The target is an XRE-family transcriptional regulator from Bacillota, or possibly one domain of it.

Target sequence: MRINMIKRRKELGLTQKDIAKKINKGRSTYASYEVGTISPSLKTSLLLKKILNSDDDIFLDTNVTQNDYKII

The site is a largely helical surface that mixes basic and hydrophobic side chains, and the binder is an 85-residue helical minibinder.

Starting binder sequence: SRKEKLKKIRELQIEFDIKILKLSGLNEEVLEKADEVFVVFKEFTKGKISKEEFFKKLEEIKSKLSSEFAKELEKLIKKSKKILQ

The predicted pose of the binder on its target:
């Protein structure tokens, strides 16, 4: 799960549909980037950094959140 | 404070989205409803709709979801009501 990507999109007030249109992809394709099951191409990654006004931390896979911190 | 309540409300919406993403199997209709829920939360936290309109819109979205996802949205609604009391 790319939680930083999800959080950054929401900070900007954007829906998944909004991002999908901006990168010229289907909504489910963009949702797959947020889940972390697929990785965007280099071109799409650069567009996402620009659209989300962010750096490479949006691509960090945080899918282990239950394993490493909710116990605390 | 109201600022702390709105922060908690935003956090609840993020937790809901993460759960829906895990459960939806990337179903387009479910993802569209998740986008609609986010828009309602955004409008409320920006002060564009009242508390009453906020819950009314969330109940409308819930009525259009399958029972599995409707149960998750109901949990979000109940938690939000508790925070906003």
């Amino acid at each position: 799960m790319r939680i930083n990507m999800i959080k950054r999109r929401k900070e900007l007030g954007l829906t998944q549909k909004d991002i999908a249109k901006k990168i010229n992809k289907g909504r489910s394709t963009y949702a797959s980037y947020e889940v972390g099951t697929i990785s965007p191409s280099l071109k799409t990654s650069l567009l996402l950094k620009k659209i989300l006004n962010s750096d490479d931390d949006i691509f960090l896979d945080t899918n282990v959140t239950q394993n490493d911190y909710k116990i605390i | 404070s109201r600022k702390e309540k709105l922060k908690k409300i935003r956090e609840l919406q993020i937790e809901f989205d993460i759960k829906i993403l895990k459960l939806s199997g990337l179903n387009e209709e479910v993802l569209e409803k998740a986008d609609e829920v986010f828009v309602v939360f955004k409008e409320f936290t920006k002060g564009k709709i009242s508390k009453e309109e906020f819950f009314k819109k969330l109940e409308e979205i819930k009525s259009k979801l399958s029972s599995e996802f409707a149960k998750e949205l109901e949990k979000l609604i109940k938690k939000s009501k508790k925070i906003l009391q």

Initially, binder helix 1 lies against target M1, I3, I6, R9, K10 and V35. The following loop covers target A31 and S32, and helix 2 meets target K10, G13 to K17, R27 and S28. All structures and binding changes described here are computational predictions, not experimental observations. Each round makes its swaps in the template, the best design up to that point, and swaps always refer to binder residues.

## Round 1

In this binder, E15N with E32A is predicted to boost binding. On helix 1, E15 has no stable partner, whereas N15 rests against target D68 and hydrogen-bonds to the Y69 backbone. Binder E11 and I14 also gain target I71, and binder I18 gains target Y69. On helix 2, A32 largely gives up target R27. Removing a negative charge near target D68 may let the target's tail settle, although the swaps are not separated. Both enter the template.

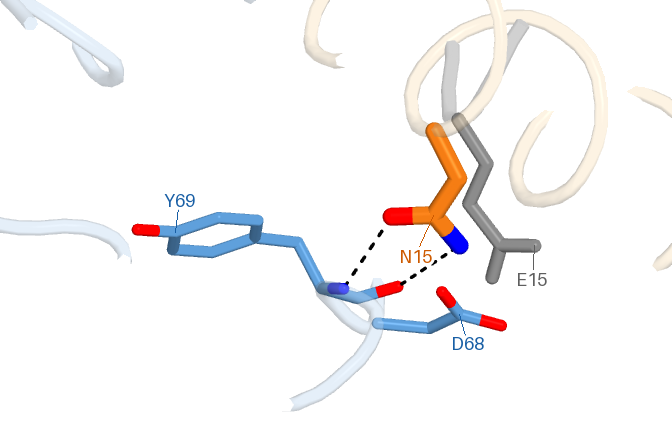
E15N beside target D68 and Y69, with the old side chain gray, the new one orange and target residues blue. These views use one predicted model apiece and draw its polar contacts as dashes; the description keeps to bonds found in a majority of the models.

## Round 2

I18V with E28D renders the binder more potent in the predictions. The smaller V18 trades target I3 and Y69 for V64, while D28 on helix 2 keeps the salt bridge to target R27 with less packing. Binder I14 shifts from target I71 to Y69, and the binder L26 backbone gains a hydrogen bond to target S28. Shorter side chains may allow closer seating. Both swaps are carried forward.

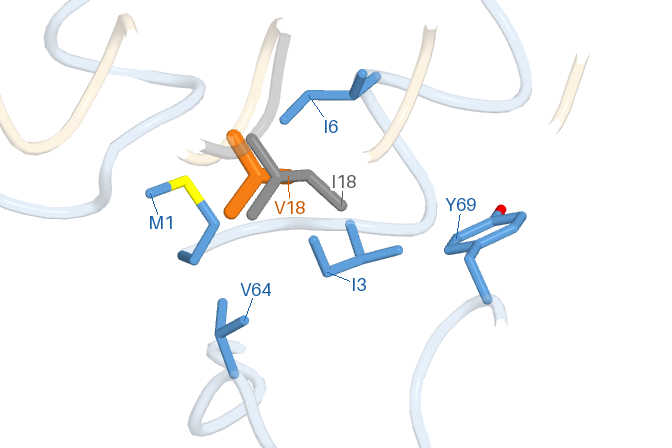
I18V with target M1, I3, I6, V64 and Y69.

## Round 3

Here K22A, K42M and I83V are examined. Predicted binding is diminished, and the template stays. K22 on helix 1 lies against target M1 and V64, but alanine only grazes M1. M42 on helix 2 still touches target G13 but cannot donate lysine's hydrogen bond to its backbone. Position 83, on helix 4, is outside the interface. The cost cannot be assigned to one swap.

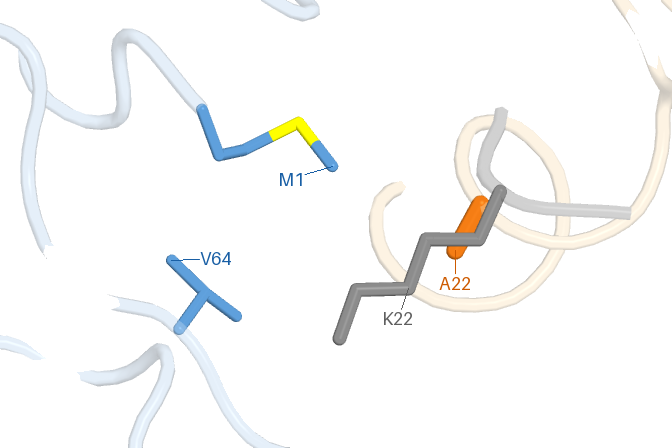
K22A with target M1 and V64.

## Round 4

A pass on I14F with F38Q suggests severe harm to predicted binding. In the template, I14 on helix 1 touches target K10 and Y69, and F38 on helix 2 covers target K10, G13, L14 and T15. The variant cannot be placed reliably on the target, so its contacts cannot show whether the added ring or the lost one is responsible. Neither swap is kept.

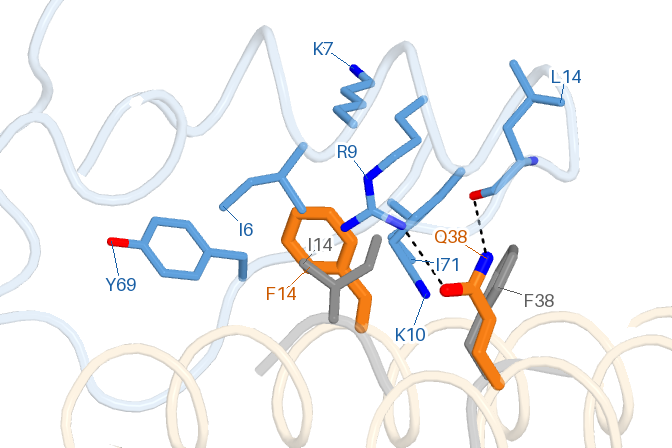
I14F and F38Q with target I6, K7, R9, K10, L14, Y69 and I71.

## Round 5

If K8A, E11Q and N15R are tested together, they are expected to come out far behind the template. On helix 1, A8 and Q11 lose faint contacts with target K70 to I72. R15 lies along target Y69 and I71 but forfeits asparagine's backbone hydrogen bond, and binder I14 loses target Y69. A poorer fit against the tail is a plausible cause. The swaps are dropped.

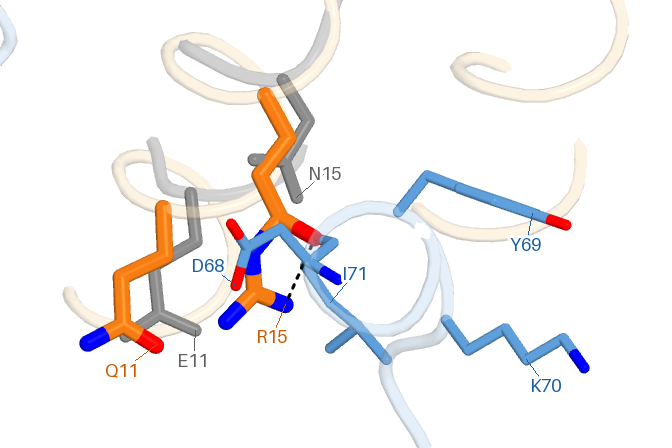
N15R and E11Q with target D68, Y69, K70 and I71.

## Round 6

In this binder, F38Q with K51E sharply reduces predicted binding, leaving no dependable model of the complex. K51 on helix 3 has no lasting target contact, so suspicion falls on F38Q. A flexible, polar glutamine probably cannot replace a flat ring over target K10 and the G13 to T15 turn. The template stands.

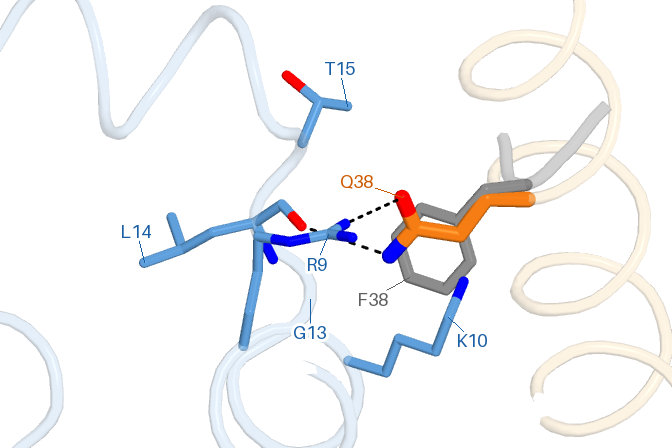
F38Q with target R9, K10, G13, L14 and T15.

## Round 7

L21I with L26G renders the binder less potent, as modelled. L21 on helix 1 sits among hydrophobic target M1, I6 and V35, whereas the β-branched isoleucine meets polar target Q16 instead. In the loop, G26 keeps the backbone hydrogen bond to target S28 but has no side chain to cover A31 and S32. Either loss of nonpolar packing could matter, and neither swap is retained.

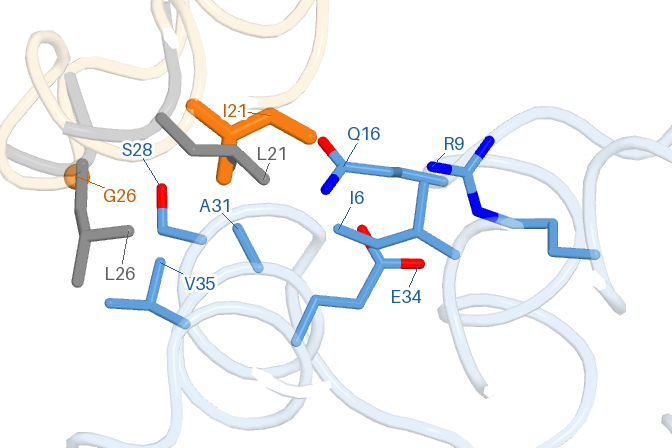
L21I and L26G with target I6, R9, Q16, S28, A31, E34 and V35.

## Round 8

Here K22A and S67P are examined. Computed binding is essentially unaffected, and the template is unchanged. A22 again loses target V64 and most contact with M1, while binder I14 and V18 pick up target K7 and I3, respectively. Position 67 on helix 4 stays clear of the target. K22 thus appears dispensable, which hints that K42M or I83V contributes to the loss in round 3.

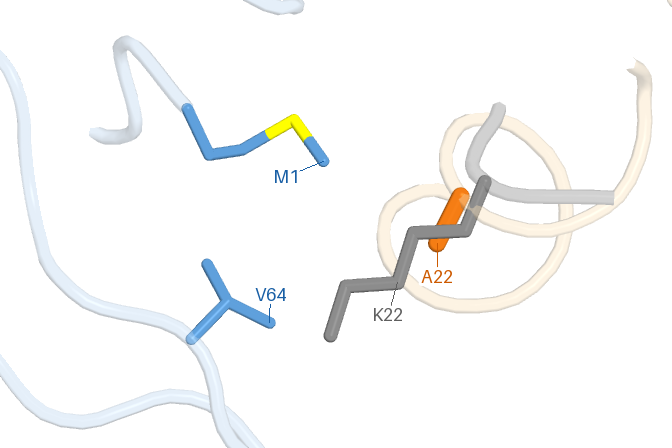
K22A beside target M1 and V64.

## Round 9

L21I with K42M seems to hurt predicted binding. I21 again leaves target M1, I6 and V35 for Q16, and M42 lacks the hydrogen bond to target G13. Binder N15 and V18 find new contacts, but I14 loses target K10 and Y69. The recurring shift at position 21 suggests that leucine's shape matters as well as its hydrophobicity. Both swaps are discarded.

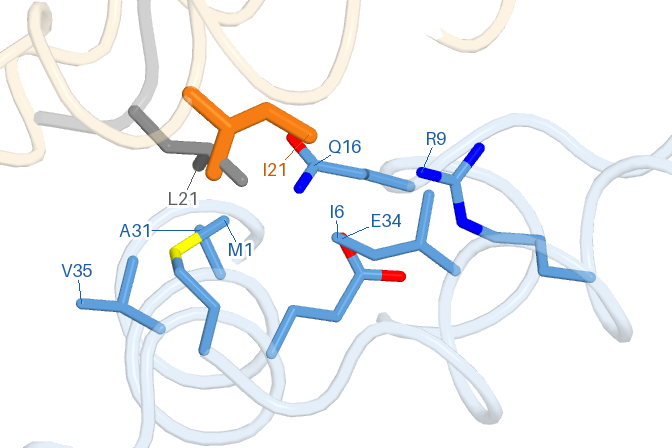
L21I with target M1, I6, R9, Q16, A31, E34 and V35.

## Round 10

If K22A with F38Q is tested, it is predicted to finish far behind the template. No reliable bound arrangement emerges, and the pair is set aside. Because K22A is tolerated in round 8, the likelier cause is removal of the ring that covers target K10 and G13 to T15.

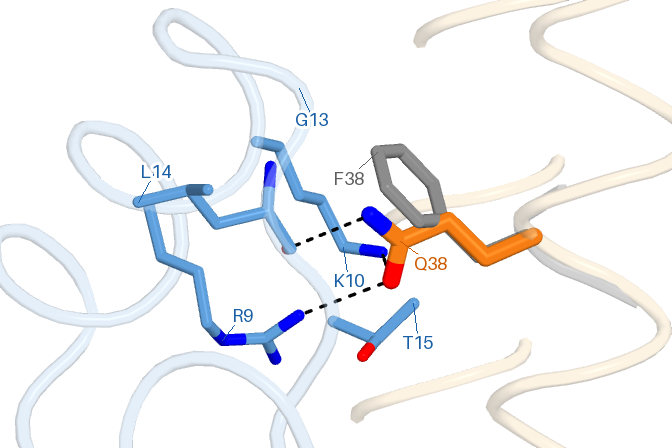
F38Q beside target R9, K10, G13, L14 and T15.

## Round 11

In this binder, L12F, L21I and K22E together greatly reduce modelled binding. Contacts thin along helix 1: F12 loses leucine's contact with target I71, I21 keeps only target M1, and E22 leaves target M1 and V64. Binder I14 also loses target K10. The damage may be cumulative, and the template stays.

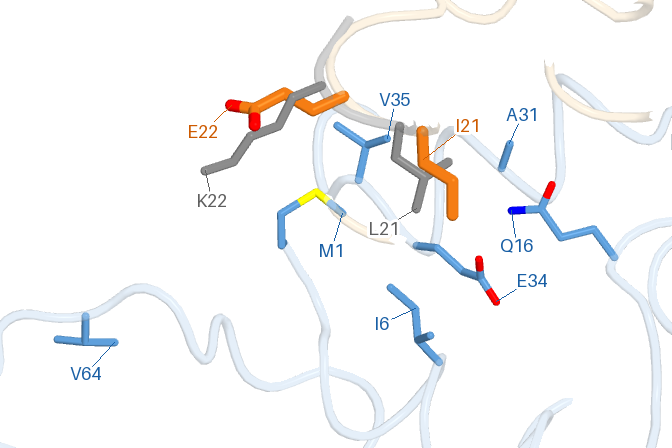
L21I and K22E with target M1, I6, Q16, A31, E34, V35 and V64.

## Round 12

I9L, I14F and K42Y are predicted to render the binder more potent. Where I14 reaches only target K10 and Y69, F14 adds target I3, I6, K7 and I71, so its ring spans the target's first helix and tail. L9, like I9, makes no steady contact, and Y42 rests on target G13 without lysine's hydrogen bond. Binder D17 loses its salt bridge to target R9, and binder V18 loses target V64.

The broader packing of F14 probably outweighs these losses, though the swap is not isolated, and the result further implicates F38Q in round 4. All three swaps enter the template.

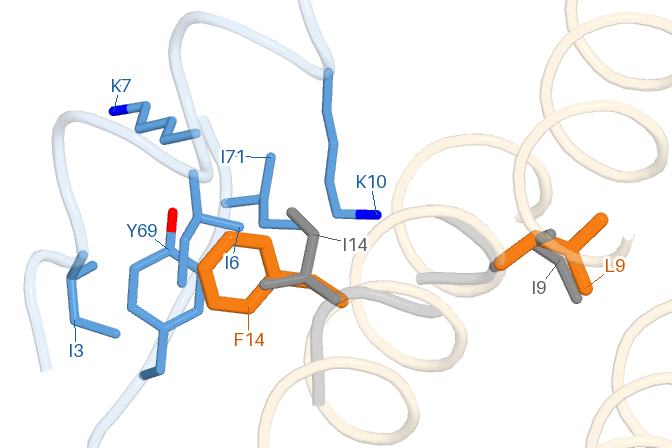
I14F and I9L with target I3, I6, K7, K10, Y69 and I71.

## Round 13

Here K7A and L31V are examined. Predicted binding is strongly diminished. Binder K7 on helix 1 has only a glancing contact with target I71 to lose. L31 on helix 2 spans target R27, S28 and A31, while valine reaches only R27. Binder L26 also loses its hydrogen bond to target S28, and binder F38 loses target L14. Valine may be too short to seat the helix, and neither swap is kept.

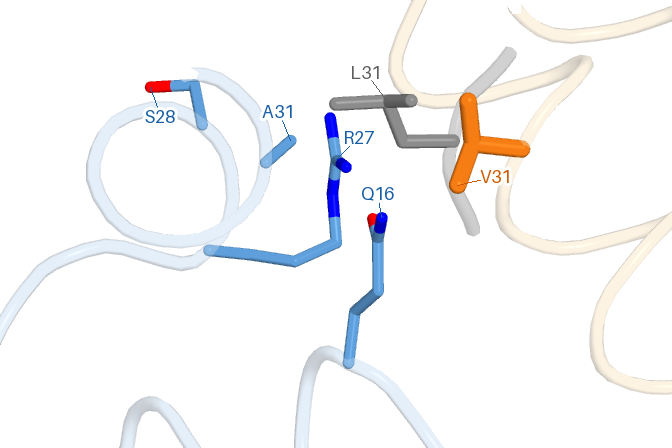
L31V with target Q16, R27, S28 and A31.

## Round 14

A pass on L31F with A32S points to much weaker predicted binding. F31 merely brushes target Q16 and R27 in place of leucine's packing, while binder S32, like alanine, hardly meets target R27. The hydrogen bond from binder L26 to target S28 and the salt bridge from binder D35 to target R27 both disappear. With round 13, this suggests a space sized for leucine. The template stands.

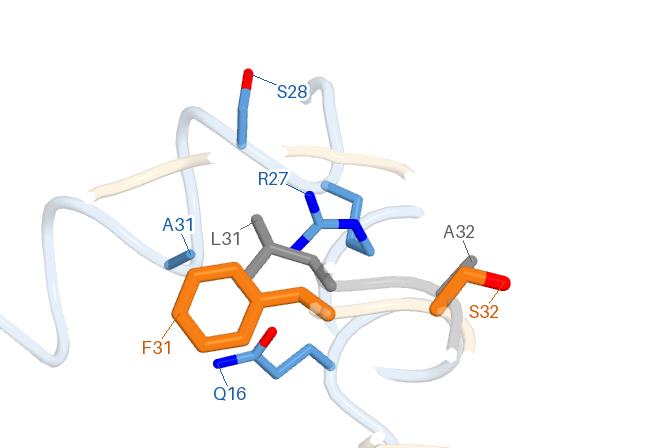
L31F and A32S with target Q16, R27, S28 and A31.

## Round 15

If Q13Y and D35S are tested, they are expected to trail the template by a wide margin. D35 on helix 2 touches target T15, hydrogen-bonds to the Q16 and K17 backbone and pairs with R27. Serine, shorter and uncharged, only skims target Q16. On helix 1, Y13 loses glutamine's hydrogen bond to target K10, and binder E11 and F14 release the target's tail. Either swap could contribute, and both are dropped.

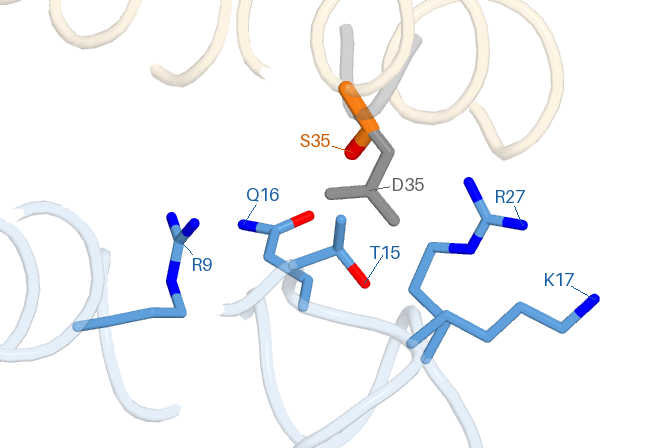
D35S with target R9, T15, Q16, K17 and R27.

## Round 16

In this binder, A32R with D35S reduces computed binding severely, and the variant has no trustworthy placement. The repeated decline with D35S suggests that the backbone amides at the start of the target helix need a carboxylate. Replacing the barely engaged A32 with arginine may also repel target R27. The template is unchanged.

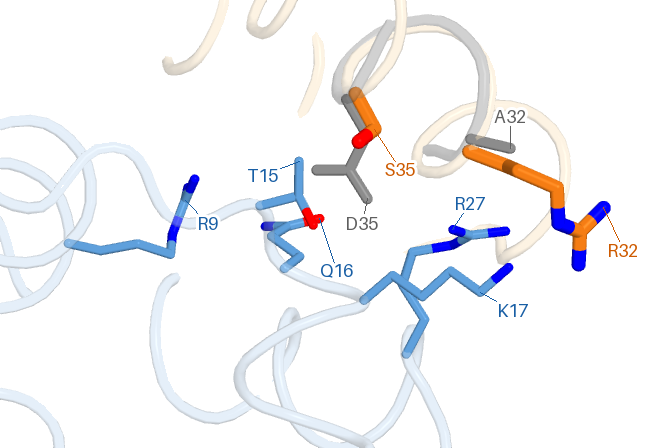
D35S and A32R, laid onto the earlier design's pose, with target R9, T15, Q16, K17 and R27.

## Round 17

N15I, L21N and D28W render the binder far less potent in the predictions. Its position on the target is uncertain, so only the old contacts offer clues. N15 by now scarcely meets target Y69, but L21N makes the contact with target M1 and V35 polar, and D28W removes the charge paired with target R27. These two are the likelier causes, and no swap is kept.

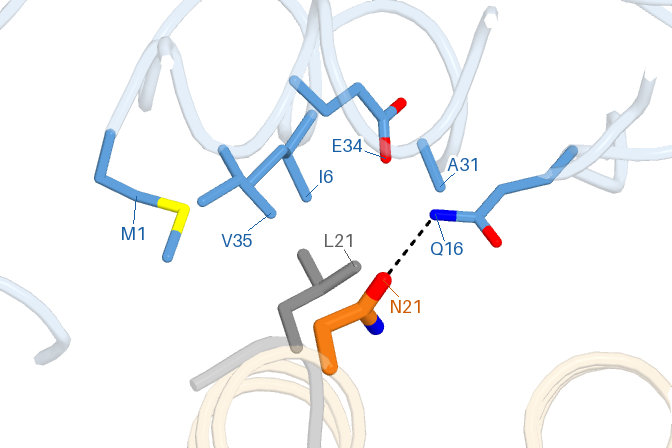
L21N with target M1, I6, Q16, A31, E34 and V35.

## Round 18

Here N15E and F38Y are examined. Modelled binding is about the same. Y38 preserves the ring's packing on target K10, G13 and L14, adds T15 and hydrogen-bonds to the K10 backbone. E15 lies more fully against target Y69. Binder K7 and E11 gain tail contacts, while binder F14 loses target I71 and binder K22 loses its hydrogen bond to target V64. Gains and losses may cancel, and the template stays.

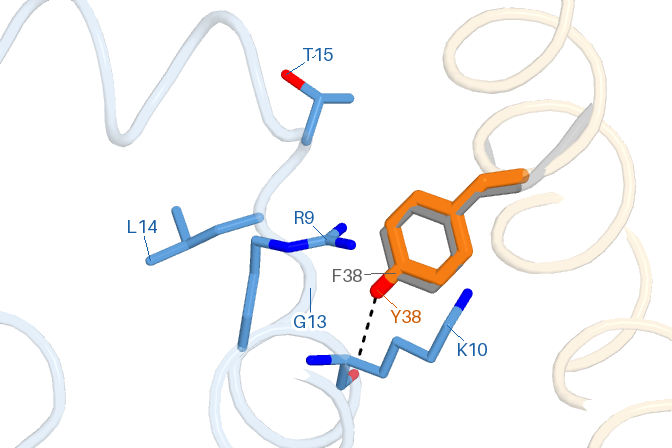
F38Y with target R9, K10, G13, L14 and T15.

## Round 19

V18A, L26P and D35Y together seem to hurt predicted binding badly, with no credible complex emerging. V18 is only lightly engaged with target M1 and I3. Proline may distort the loop that holds target S28, A31 and S32, and a bulky, neutral tyrosine is unlikely to reproduce the bonds from D35 to target Q16, K17 and R27. None is carried forward.

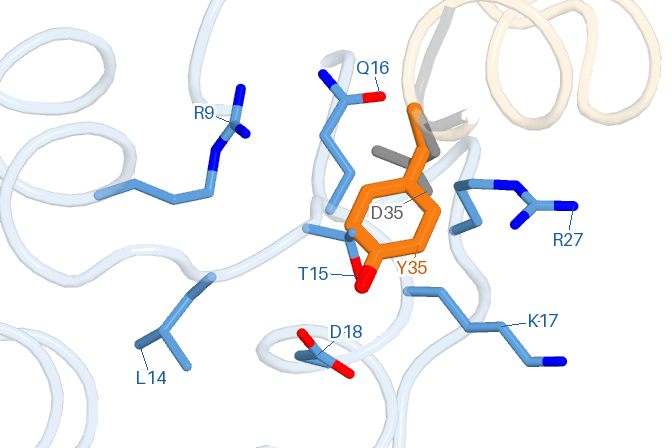
D35Y, laid onto the earlier design's pose, with target R9, L14, T15, Q16, K17, D18 and R27.

## Resulting design

The best design is that of round 12, which carries I9L, I14F, E15N, I18V, E28D, E32A and K42Y. It is predicted to bind far better than the starting binder, and its interface is modelled with confidence.

Final binder sequence: SRKEKLKKLRELQFNFDVKILKLSGLNDEVLAKADEVFVVFYEFTKGKISKEEFFKKLEEIKSKLSSEFAKELEKLIKKSKKILQ

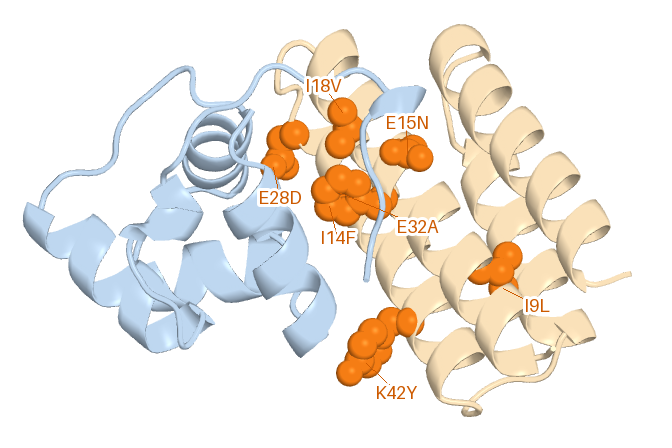
The final complex, with the target pale blue, the binder pale orange and side chains that differ from the start as orange spheres.

## What the predictions favor

On binder helix 1, the predictions favor phenylalanine at 14, between the target's first helix and its Y69 and I71, and leucine at 21 against target M1 and V35. Binder Q13 and D17 supply polar partners for target K10, and binder E11 holds target I71. In the loop and helix 2, they favor leucines at 26 and 31 around target S28 and A31, aspartate at 28 facing target R27, and aspartate at 35 linking that arginine to the target Q16 and K17 backbone. Position 38 calls for an aromatic ring, either phenylalanine or tyrosine, over the turn at target G13.

Binder positions 15, 22 and 42 appear more flexible, accepting glutamate, alanine and tyrosine, respectively. Since swaps are always made in groups, these preferences are inferences, firmest where a result recurs. The predictions argue most consistently against glutamine at 38, loss of the carboxylate at 35 and replacement of leucine at 21 or 31, and more tentatively against glycine or proline at 26.